Q: How does a binder cover a helical surface where greasy leucines and isoleucines lie among charged side chains that prefer water? The target is archaeal ribonuclease P protein component 3, and the design is a 91-residue minibinder.

Target: MEQILIREDNFDRARKLIKENSEKDIIFSSDDEETARKVLEKENIKMLLLNQAGRKDFQKQRNSGFNHVLAKLAKKKNIIIGINFDEIIEAEEKEKLKILARIKQNIKICNKNKLKMKFIIQNPKNKRNILGLKSLALILGMPTDMIKDL

Starting binder: MSSREEALRLLEELMKVVDPDSPVGRFAKERYEDVKNGRVSPEIYLKYLVKLVDLHKREEISTDEAVNSLLVSFFLELEKYLEEEARRRRQ

A: It has to bury nonpolar surface without stranding polar groups. All structures and binding outcomes here are computational estimates, and none is measured.

Q: Binder V53, in helix 3, rests against target I88, I89, K96 and L100. Does the V53A variant bind less or more avidly than the start?

A: Less avidly, by prediction. No reliable bound arrangement emerges; alanine probably leaves the space underfilled.

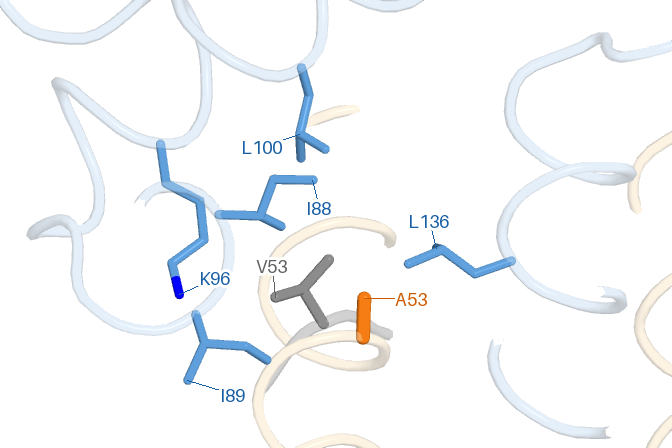
V53A overlaid on the earlier pose near target I88, I89, K96 and L100, with the old side chain gray, the new orange and target residues blue. Each close-up shows one of several predicted models, with close polar atoms joined by dashes; the discussion ignores those that don't recur across predictions.

Q: Binder V72, in helix 4, touches target S135, L138 and I139. Does V72L leave the target bound more firmly?

A: No, less firmly in the model. The placement is uncertain, and leucine may be too long here. The start remains the working design.

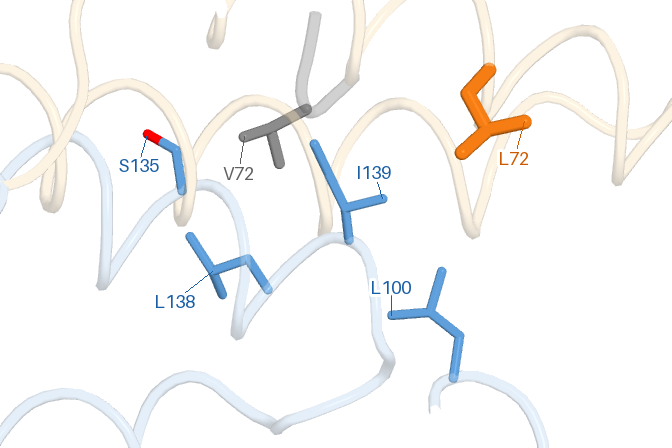
V72L overlaid on the earlier pose near target S135, L138 and I139.

Q: Binder H56, in helix 3, lies on target G132 and makes a backbone hydrogen bond to R128. Does H56Y weaken or strengthen binding?

A: It greatly strengthens predicted binding and enters the working design. Both contacts persist, while binder S62 gains a backbone hydrogen bond with target G132, and binder N68 a hydrogen bond to target S135. Glycine leaves the target backbone exposed, which may suit a broader ring.

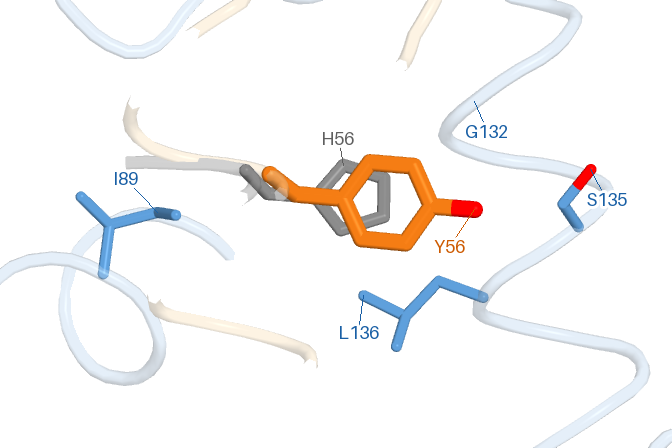
H56Y beside target I89, G132, S135 and L136.

Q: Suppose F75N replaces the binder's helix 4 ring that leans on target I139. What happens?

A: Predicted binding weakens sharply, with no dependable pose. A small polar amide is probably poor cover for isoleucine.

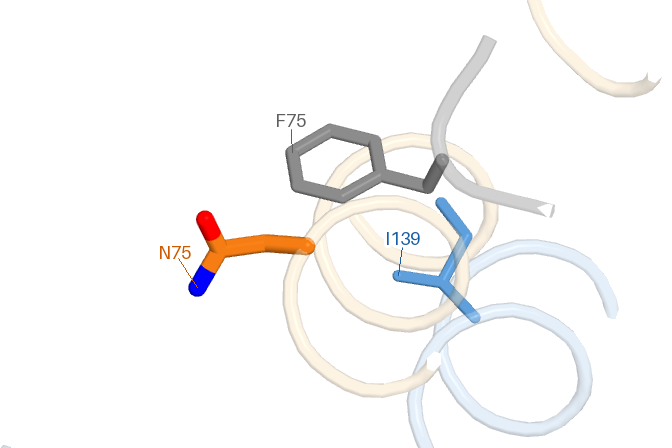
F75N overlaid on the earlier pose beside target I139.

Q: Binder V50, in helix 3, sits against target K96 and L97. Could V50E give a tighter hold?

A: No, a far looser one is expected. The model finds no convincing complex. Despite the nearby lysine, the contact seems to be with hydrocarbon, where burying a charge is costly.

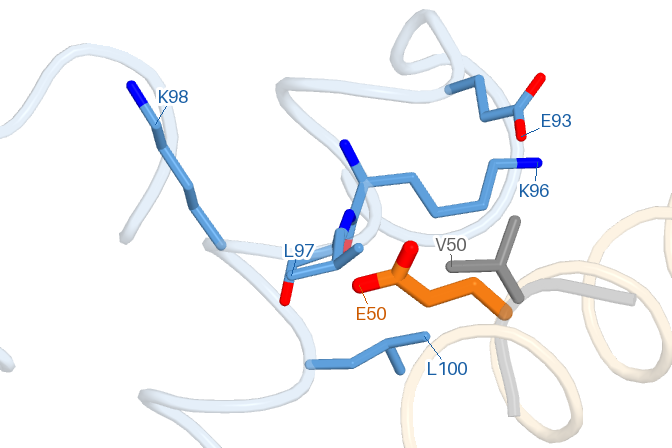
V50E overlaid on the earlier pose near target E93, K96 and L97.

Q: Back at binder V53, among target I88, I89, K96 and L100, does V53Y bind less or more avidly than the working design?

A: Far less avidly, the prediction says. No trustworthy pose shows why, but tyrosine plausibly overfills a valine-sized space.

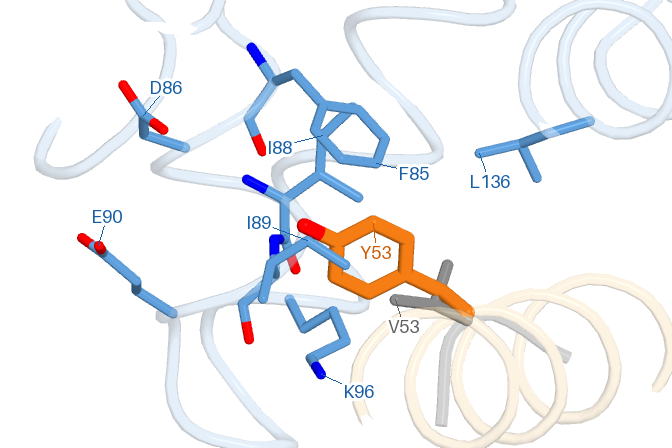
V53Y overlaid on the earlier pose near target I88, I89, K96 and L136.

Q: F75L keeps the binder's contact residue for target I139 nonpolar. Is the target bound more firmly?

A: No, much less firmly as modelled, and without a settled pose. Since asparagine and leucine both lose, the ring's reach or flat face probably matters beyond greasiness.

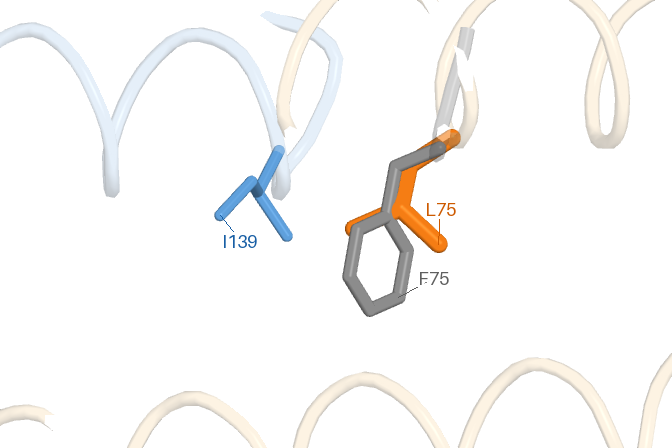
F75L beside target I139.

Q: Binder Y56 covers target G132 and bonds through its backbone to R128. Does Y56Q weaken or strengthen binding?

A: It weakens computed binding severely, leaving the placement unresolved. Glutamine can hydrogen bond, but presumably cannot replace a broad aromatic surface.

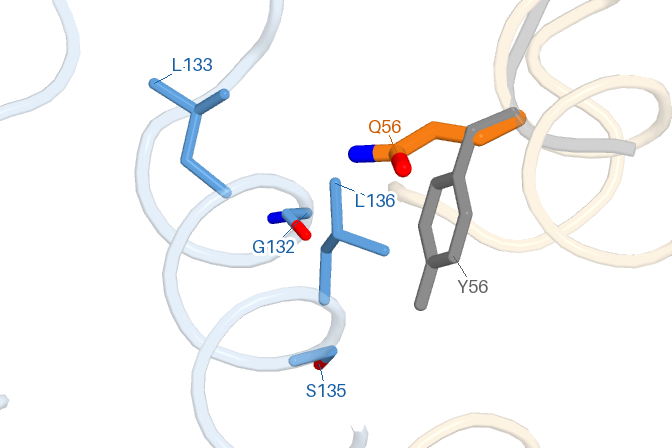
Y56Q near target G132, S135 and L136.

Q: Binder L52, in helix 3, contacts target I139, while binder E65, in helix 4, grazes target L131. Suppose one step introduces L52F+E65Q?

A: Binding is predicted to weaken. F52 reaches target L136 as well as I139, and Q65 settles against L131. However, binder S62 trades its bond with target G132 for one to N129, and binder T63 and N68 lose packing. The pair may disturb its neighbors, though neither substitution can be blamed alone.

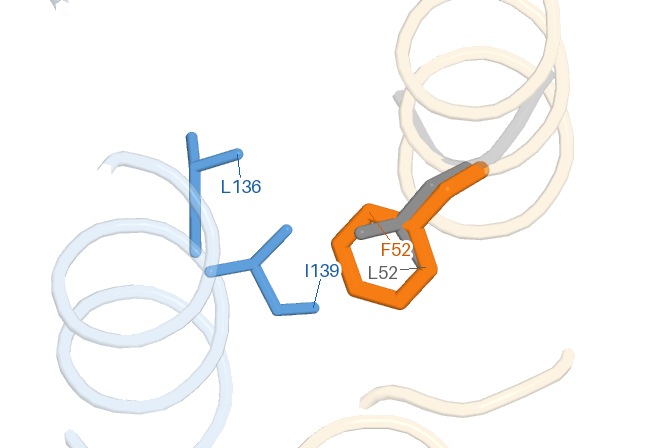
L52F beside target L136 and I139.

Q: Binder N68, in helix 4, touches and hydrogen bonds to target S135, and E65 still skims target L131. Could E65V+N68H tighten the hold?

A: Yes, the modelled hold is tighter, and both are carried forward. H68 keeps the S135 contacts and adds packing against L131, which V65 only brushes. Some contacts go, including binder E59's salt bridge with target R128 and binder S62's bond with target G132. Better cover of L131 may outweigh these losses, but the credit belongs to the pair.

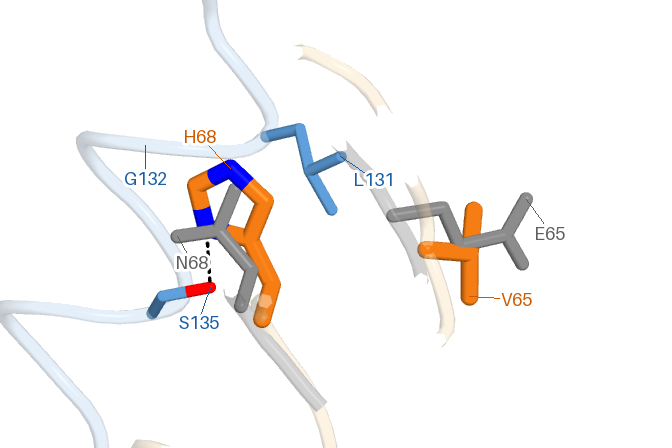
E65V+N68H near target L131, G132 and S135.

Q: Binder D54, in helix 3, forms a salt bridge with target K96. Does the D54N variant bind less or more avidly?

A: More avidly in the prediction, so it becomes the working design. N54 hydrogen bonds to both target E93 and K96. An amide donates and accepts, which probably suits these opposite charges better than a carboxylate that repels E93.

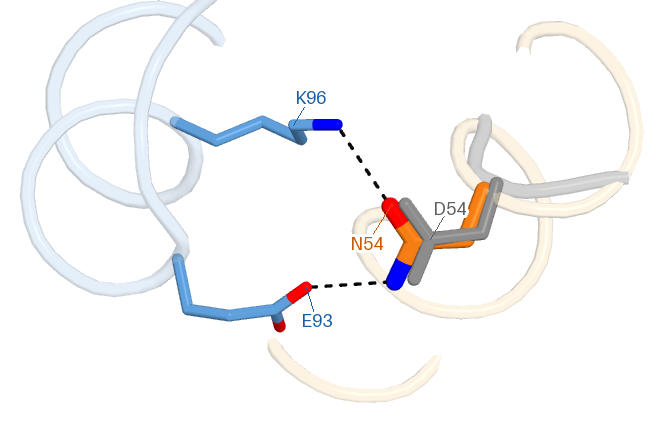
D54N with target E93 and K96.

Q: Binder T63, in a loop, makes only glancing contact with target N129 and L131. Does T63M leave the target bound more firmly?

A: No, about as firmly by computation, so T63 stays. Methionine rests on N129, but that contact with a polar loop residue apparently adds little.

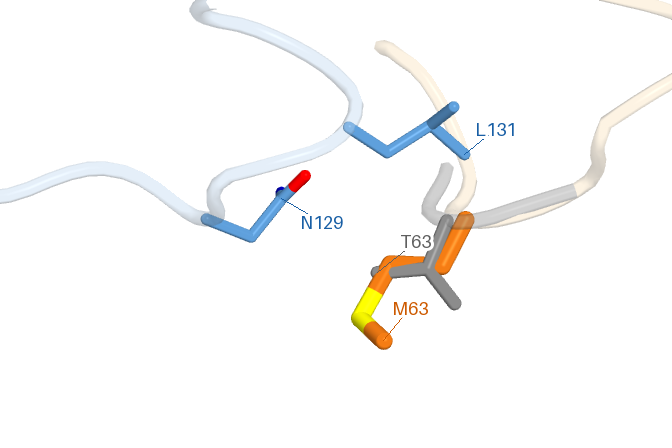
T63M near target N129 and L131.

Q: Binder E79, in helix 4, pairs its charge with target K104. Does E79F weaken or strengthen binding?

A: It greatly weakens predicted binding, and no clear pose remains. Losing the salt bridge is the likely cause.

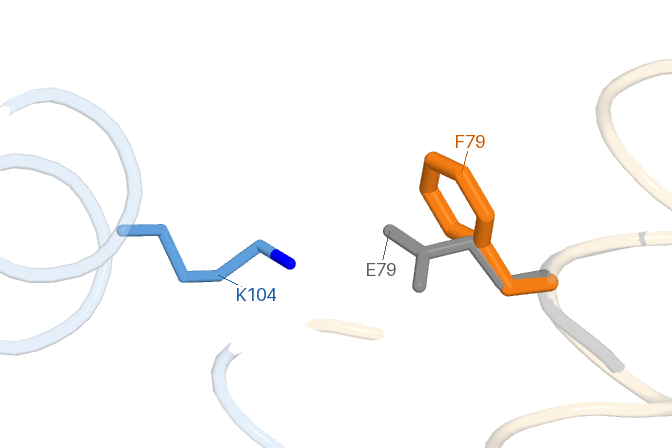
E79F overlaid on the earlier pose beside target K104.

Q: Suppose V72A shortens the binder side chain facing target S135, L138 and I139. What follows?

A: Binding is expected to weaken a great deal. A72 still touches L138 and I139 but leaves S135, and the hydrogen bonds to that serine rearrange. With leucine also losing, valine's size and branching appear to fit best.

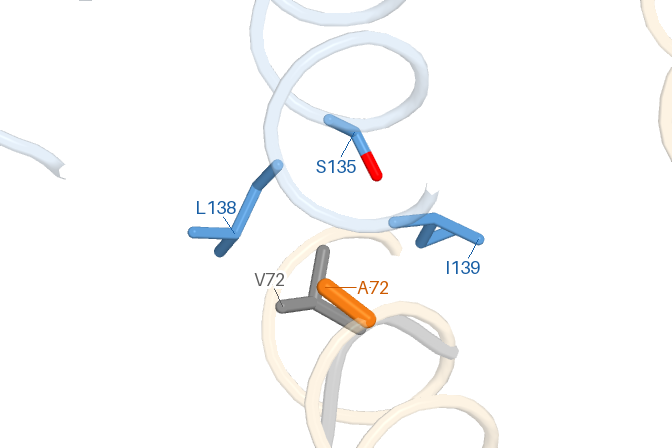
V72A beside target S135, L138 and I139.

Q: Could L52V, at the binder leucine lying against target I139, give a tighter hold?

A: No, the computed hold is far looser. V52 has no consistent target contact, the pose shifts, and binder Y56 loses its hydrogen bond to the target G132 backbone and its packing against L136. Leucine's length may help seat the binder.

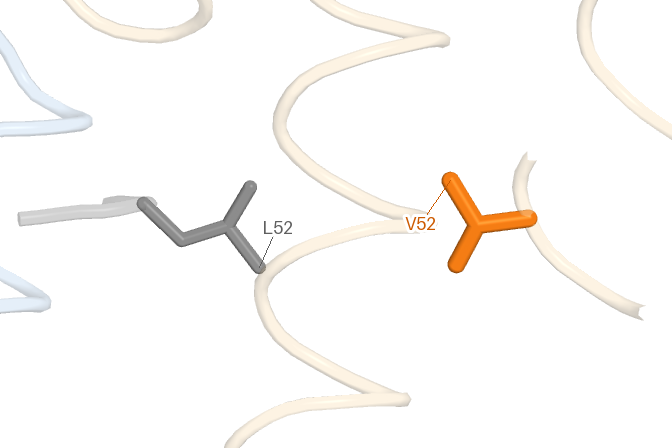
L52V, with the earlier binder overlaid on the new pose.

Q: Binder V53 now contacts target I88, K96 and L100. Does V53L bind less or more avidly?

A: Far less avidly, as predicted. L53 keeps those partners and adds target L136, while binder V50 gains target E93 and binder L46 loses target L97. These contacts do not explain so large a drop.

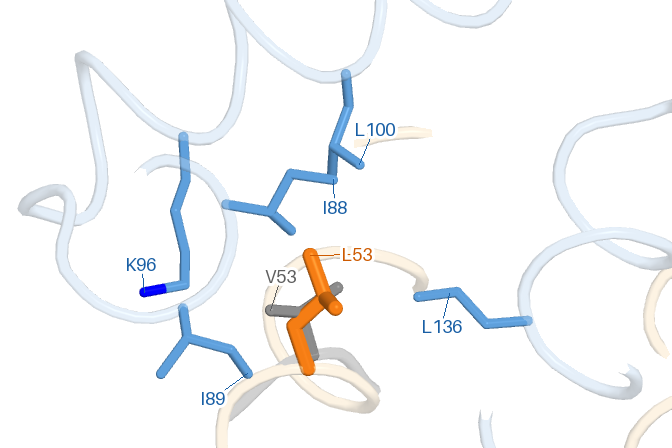
V53L among target I88, I89, K96, L100 and L136.

Q: Which design is best overall?

A: The one carrying D54N+H56Y+E65V+N68H, which has a confidently modelled interface and is predicted to bind far better than the start.

Its sequence: MSSREEALRLLEELMKVVDPDSPVGRFAKERYEDVKNGRVSPEIYLKYLVKLVNLYKREEISTDVAVHSLLVSFFLELEKYLEEEARRRRQ

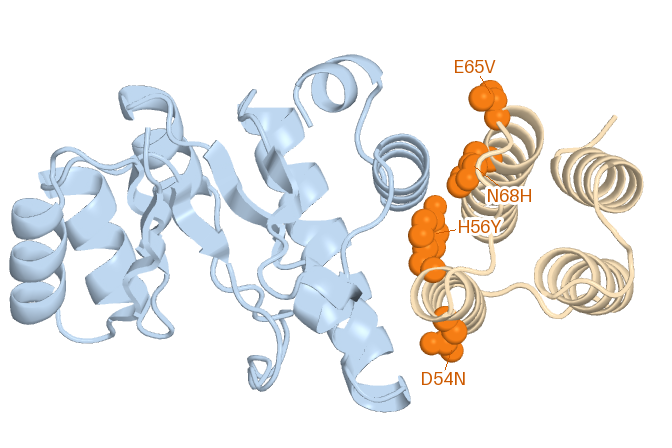
The whole final complex, with the target pale blue, the binder pale orange and side chains that differ from the start as orange spheres.

Q: What does this target want from a binder?

A: The predictions favor closely fitted nonpolar side chains on two binder helices. In helix 3, L46, V50 and V53 cover the target patch around I88, L97 and L100. Binder L52, with V72 and F75 from helix 4, surrounds target I139. Among the residues tried, valine is preferred at 53 and 72, leucine at 52 and phenylalanine at 75, with tyrosine at 56 lying over target G132 and L136.

Around that core, they favor matched polar partners: an amide at binder 54 for target E93 and K96, an acid at 79 for target K104, and backbone hydrogen bonds from 56 and 57 to target R128. Histidine at 68, against target L131 and S135, is favored together with valine at 65.

They disfavor shrinking or enlarging V53 and V72, shortening L52, removing the rings at 56 and 75, placing an acid at 50, or trading the charge at 79 for a nonpolar ring.